Scientist: The target is Rof, a transcriptional antiterminator from Gammaproteobacteria, and the binder is a 92-residue minibinder.

The target sequence is MSSNDYQPISCDLHSEYELLAMHRKPVTVQYLDDQGAEQHFQGIIKDLVTRDGAEYMQLEGEDGTLEVRLDRIERVRKH

The starting binder is MSILRELRQIINLLERGRLRPADAERFLRIYRRYGLPASHARRLREIFEFYFEDARRGLIDRSISRRIRAALERHREYLRRALREAGYDVAD

Predicted starting complex, target first:
């Protein structure tokens, strides 16, 4: 399976993520890692970036940082 | 007038530091007439309000300005797709 087949998320969802980043709202992100396993990360959204035709969320938390492709995010829970 | 052209004008105004609240309100009224999700119009309004609040206070946050422009460009791509799926002939 090609790792370069990024599917853009909905405009509505992307705007929601932008607002969470702007407000620095604490979140827990549920996502699929490179092996397809479900992972969780708790932190704040520092930025949304576009690179090589894909979109990523960059987060910072107490346990470090995370960068995750937006189409691998299953859920973002606000706190 | 095409909503794609309206949004390009909003982006141009924002880049030159000339975007006014009235410009954003006019665009949001046009946007809602296209029957797109109301929640999205609400989120765009909140994003515009962030921009105007920073400008009024003289606080400059370049990362927020970059995010606003990127969100508007991404929204323009969404609108292009939505119009094409609805059968409109879209240019640029």

Which site are we discussing?

Colleague: The target's helical stretch from C11 to H23, along with loop residues P8 to S10 and strand residues K46 to L48 and E55. All structures and outcomes here come from computation, and none is measured. Each candidate is compared with the parent sequence, the best so far, which initially has no reliable modelled placement on the target.

Scientist: What do R43Y and F50Y, both in binder helix 3, do?

Colleague: Neither old residue has contacts we can trust. The candidate underperforms in silico. Its placement is also uncertain, leaving no structural explanation.

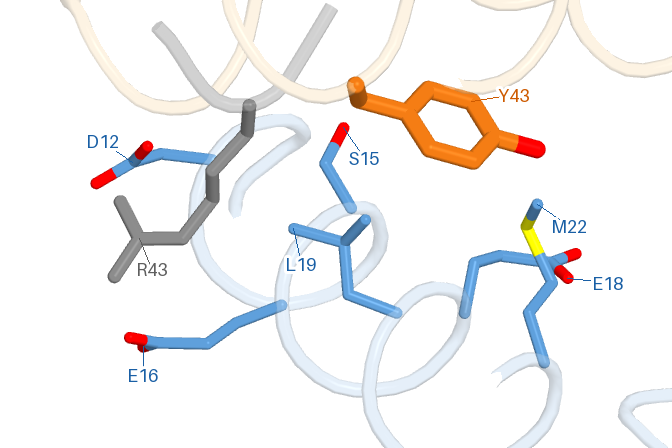
Binder edit R43Y near target D12, S15, E16, E18, L19 and M22, with the old side chain gray, the new one orange and target residues blue. In every panel, a dashed line is a polar contact in that particular model; only those that persist from model to model count as bonds in the text.

Scientist: And R43N, with I68E and R74M in helix 4?

Colleague: Again the old contacts are unknown. Predicted binding is weaker, and with no settled pose, the cause is unclear.

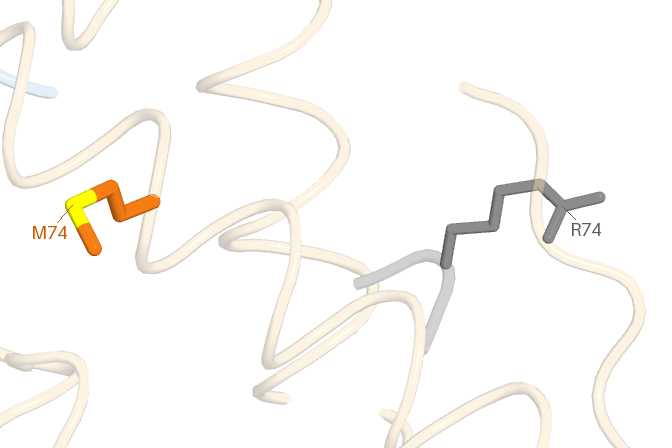
Binder edit R74M, with the old binder overlaid on the new pose and no target residue near enough to draw.

Scientist: What about replacing two helix 4 arginines, through R66Q and R74G?

Colleague: Neither has an established partner. This candidate underperforms in silico too and remains unplaced. Glycine can destabilize a helix, but that is only a possible reason.

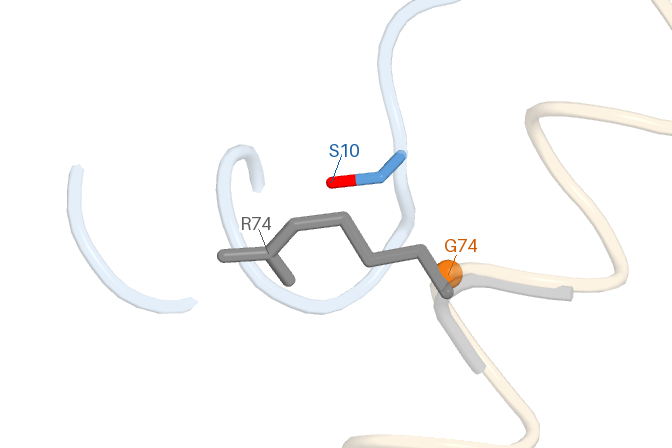
Binder edit R74G near target S10, with the old binder overlaid on the new pose.

Scientist: How about S39A in a binder loop and A71V in helix 4?

Colleague: Starting from the same unplaced parent sequence, predicted binding is stronger, and both edits are kept. A pose now emerges: binder V71 rests against target S15 and E18, while A39 grazes target D12. Valine's extra bulk may fill a gap between helices, though neither edit is tested alone.

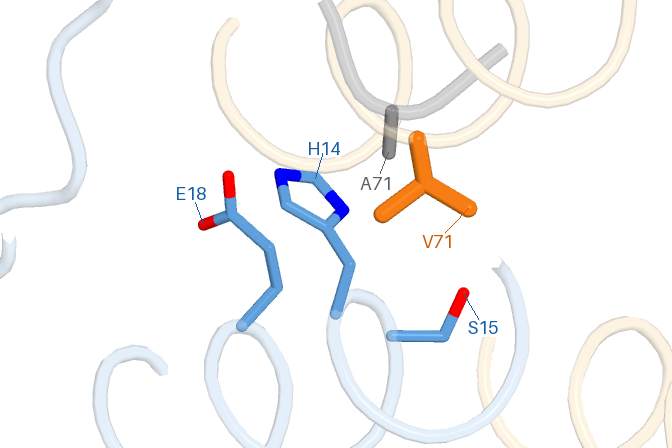
Binder edit A71V beside target H14, S15 and E18.

Scientist: What happens with H40A, R67Y and R74L?

Colleague: Binder H40, in the loop, lies against target C11 and D12. R67, in helix 4, contacts target M22, forms salt bridges with E18 and D47, and hydrogen-bonds to the K46 backbone. Binder R74 touches target H14, pairs with E55 and hydrogen-bonds to the I9 backbone.

The candidate underperforms by a wide margin in silico, and the pose becomes unreliable. Removing positive charges that face acidic residues is a likely cause, although H40A may contribute.

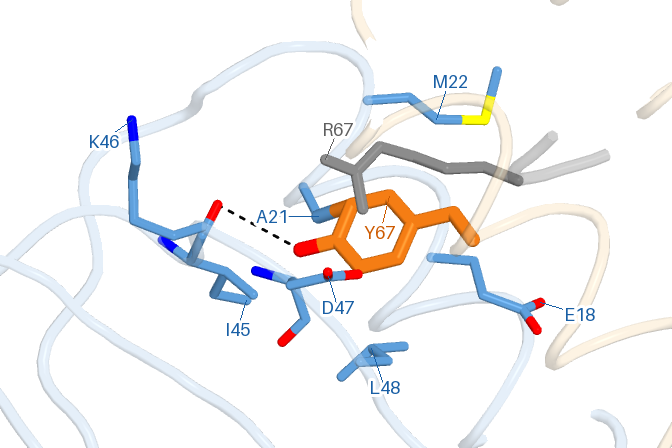
Binder edit R67Y among target E18, A21, M22, K46, D47 and L48.

Scientist: And R43A alone?

Colleague: Binder R43 forms salt bridges with target D12 and E16 and leans on S15. With alanine there, predicted binding is weaker and the placement is uncertain. This parent sequence seems to rely on those charge pairs.

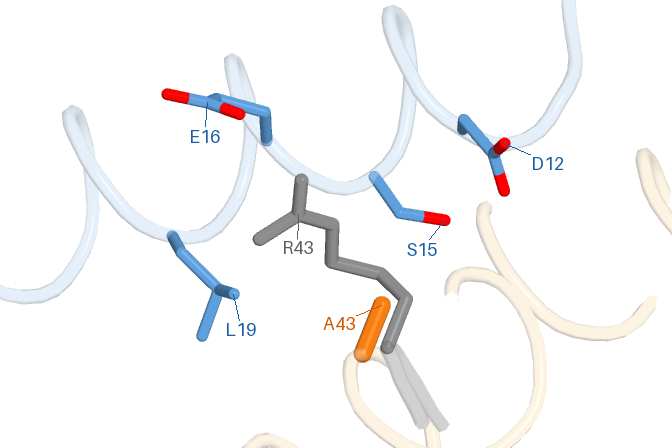
Binder edit R43A beside target D12, S15, E16 and L19.

Scientist: What comes of H40N, A70K and R76Y?

Colleague: Binder H40 contacts target C11 and D12. In helix 4, A70 only brushes target H14 and E18, and R76 has no consistent partner.

The candidate outperforms in silico and becomes the parent sequence. Binder K70 reaches target D47 for a salt bridge and hydrogen-bonds to the L48 backbone. That plausibly outweighs the lighter touch of N40 and binder I64 losing target M22, but the edits aren't separated. Y76 makes no lasting contact.

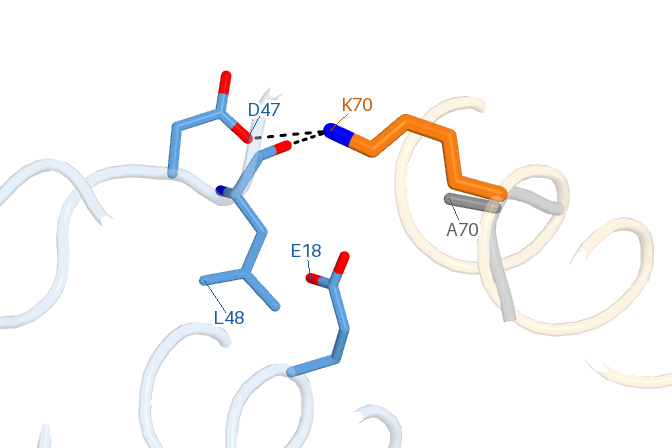
Binder edit A70K with target E18, D47 and L48.

Scientist: How do A39L and E46N fare?

Colleague: Binder A39 skims target D12, and E46, in helix 3, sits against target L19. Predicted binding comes out weaker. Yet binder L39 now packs against target D12, N46 keeps L19, and binder N40, R43 and K70 gain interactions. The contacts don't explain this result.

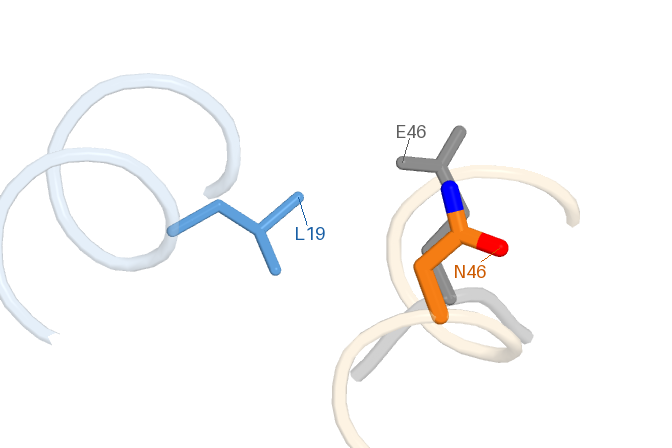
Binder edit E46N beside target L19.

Scientist: What if L4M, in helix 1, is combined with R43A?

Colleague: Binder L4 has no regular target contact. R43 still pairs with target D12 and E16, and touches S15 and L19.

This combination outperforms in silico, so both edits carry forward. Binder A43 nestles against target S15 and E16, and its backbone hydrogen-bonds to D12, while M4 stays out of the interface. Since R43A alone was unfavorable earlier, context matters. Perhaps the K70 salt bridge now makes R43 dispensable, or M4 helps indirectly.

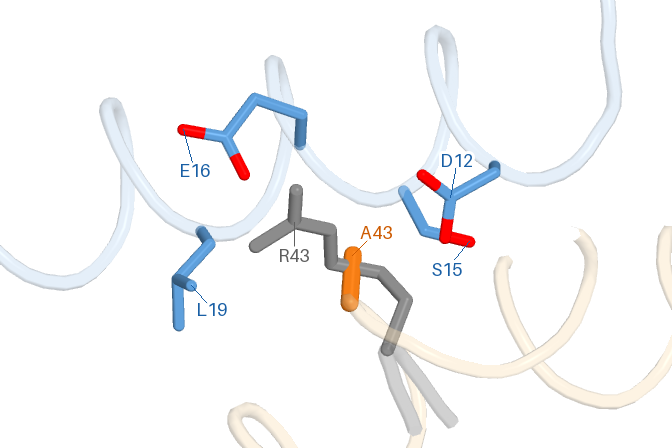
Binder edit R43A with target D12, S15, E16 and L19.

Scientist: And R42A, A43K and R74E together?

Colleague: Binder R42 and A43, in helix 3, both bond to target D12 through their backbones. R74 engages target I9, C11, H14 and E55.

Predicted binding is much weaker, and the pose shifts. Binder A42 loses the target, K43 lies against target D12 and E16, and E74 scarcely reaches C11 and H14. Binder I47 also loses target M22, and K70 loses target D47. Repulsion between binder E74 and target E55 may be part of the cause.

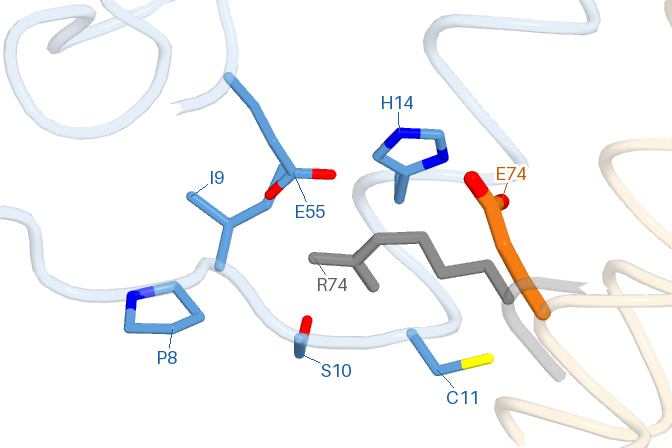
Binder edit R74E near target P8, I9, S10, C11, H14 and E55.

Scientist: What does R74M do by itself?

Colleague: It replaces that same arginine, which bonds to target E55 and the I9 backbone. The candidate underperforms in silico. Methionine retains only the contact with target H14, suggesting that a long side chain isn't enough without arginine's charged, hydrogen-bonding tip.

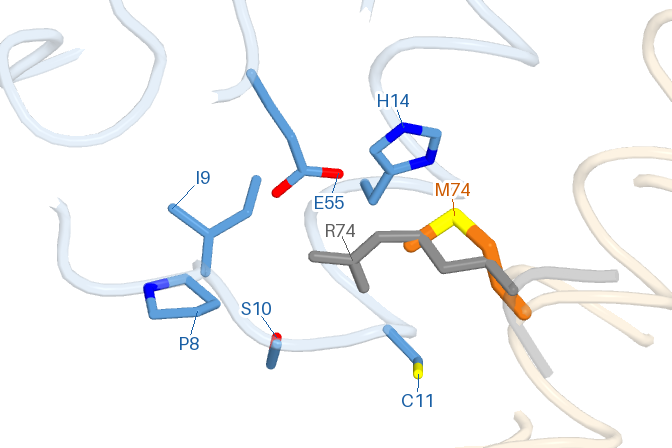
Binder edit R74M near target P8, I9, S10, C11, H14 and E55.

Scientist: What about E46F, I47L and K70W?

Colleague: Binder E46 touches target L19, its neighbor I47 fits against target S15, L19 and M22, and K70 holds target D47 and L48. Predicted binding is far weaker, with no dependable pose. Tryptophan cannot replace lysine's salt bridge, and the helix 3 edits may disturb packing, but their shares are unknown.

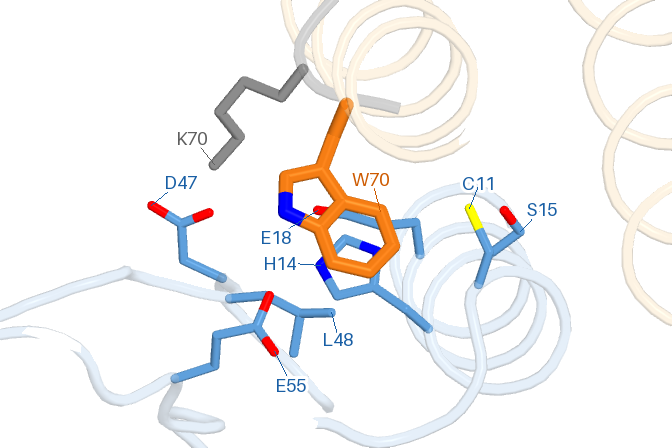
Binder edit K70W, overlaid on the parent sequence's pose, near target H14, E18, D47, L48 and E55.

Scientist: And R42I on its own?

Colleague: Binder R42 contributes a backbone hydrogen bond to target D12. Predicted binding is essentially unchanged, so the parent sequence stays. I42 has no persistent contact, while binder K70 gains a salt bridge to target E18. The arginine side chain seems dispensable here.

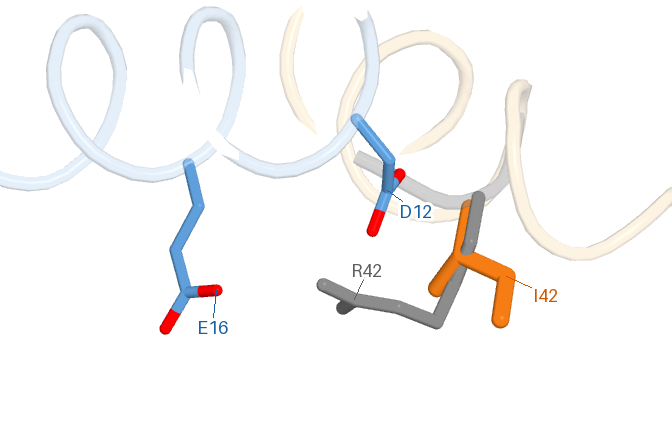
Binder edit R42I near target D12 and E16.

Scientist: How does R42Y with A43K compare?

Colleague: Both old residues bond to target D12 through their backbones, and A43 also contacts S15 and E16. In silico, the pair underperforms. Binder Y42 makes no steady contact, K43 touches those target residues without a salt bridge, and binder R67 loses its packing on target E18 and its pairing with D47. Since position 42 tolerates isoleucine, I suspect the lysine, though tyrosine isn't ruled out.

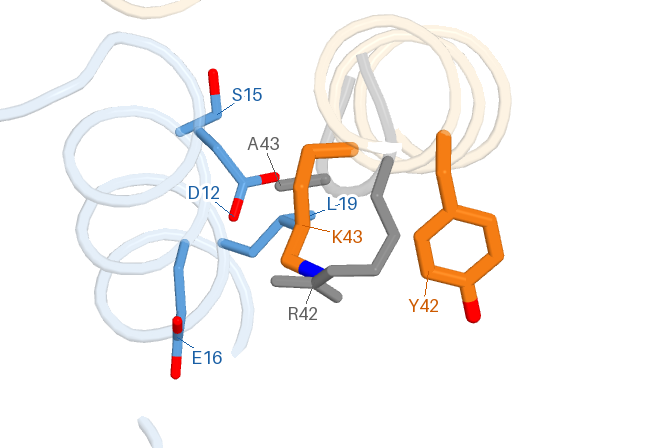
Binder edits A43K and R42Y with target D12, S15, E16 and L19.

Scientist: What about Y78F, in helix 4?

Colleague: Binder Y78 rests on target C11. Predicted binding is stronger, and the edit is retained. F78 contacts target P8 as well as C11. Dropping the hydroxyl probably lets the ring settle against this nonpolar patch.

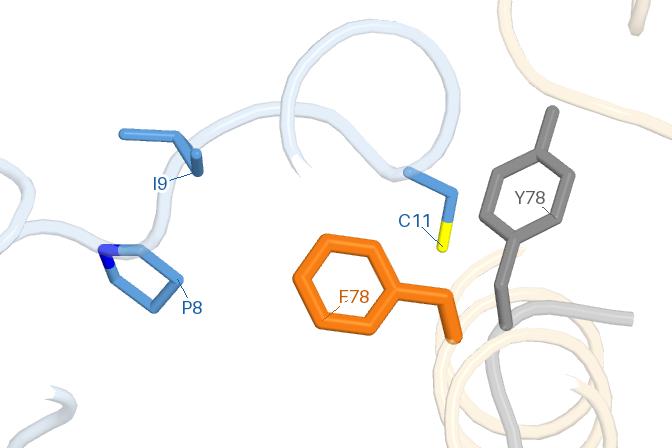
Binder edit Y78F beside target P8, I9 and C11.

Scientist: And A39K with E46I?

Colleague: Binder A39 lightly touches target D12, and E46 contacts target L19. The candidate underperforms badly in silico. Both replacements keep those same contacts, which therefore offer no explanation.

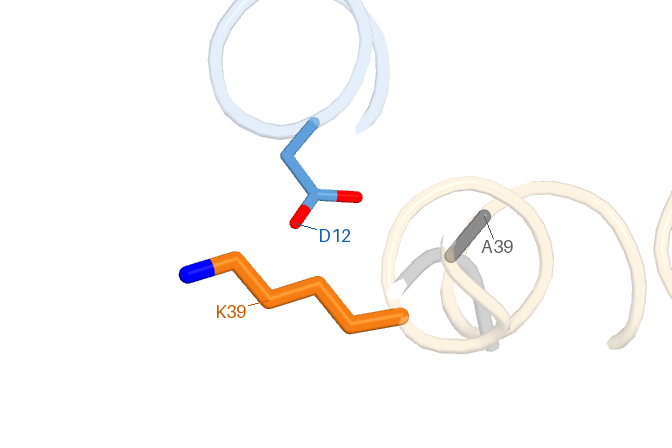
Binder edit A39K near target D12, with the old binder overlaid on the new pose.

Scientist: Which design comes out best overall?

Colleague: The one carrying L4M, S39A, H40N, R43A, A70K, A71V, R76Y and Y78F. Its predicted binding is far stronger than the starting binder's, and its interface is confidently modelled.

Its sequence is MSIMRELRQIINLLERGRLRPADAERFLRIYRRYGLPAANARALREIFEFYFEDARRGLIDRSISRRIRKVLERHYEFLRRALREAGYDVAD

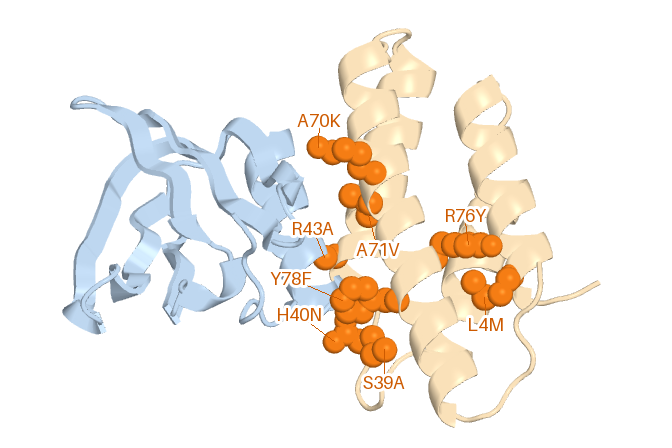
The final complex, with the target pale blue, the binder pale orange and side chains that differ from the start as orange spheres.

Scientist: So what does this target want from a binder?

Colleague: The predictions favor long, positively charged side chains along binder helix 4: R67 for target E18 and D47, K70 for D47, and R74 for E55, each also hydrogen-bonding to the target backbone. R74 has the most direct support.

They also favor nonpolar packing, with binder I47, F50 and I68 around target M22, V71 against E18, and F78 on P8 and C11, which binder H75 also touches. Near target D12, the final model uses backbone hydrogen bonds from binder N40 and A41, with a small A43 against target S15 and E16, though that alanine depends on context.

Avoid neutral or acidic replacements for the helix 4 charges. Be wary of lysine at binder position 43, and of enlarging A39 or replacing E46 beside target L19, although those edits appear only in combinations.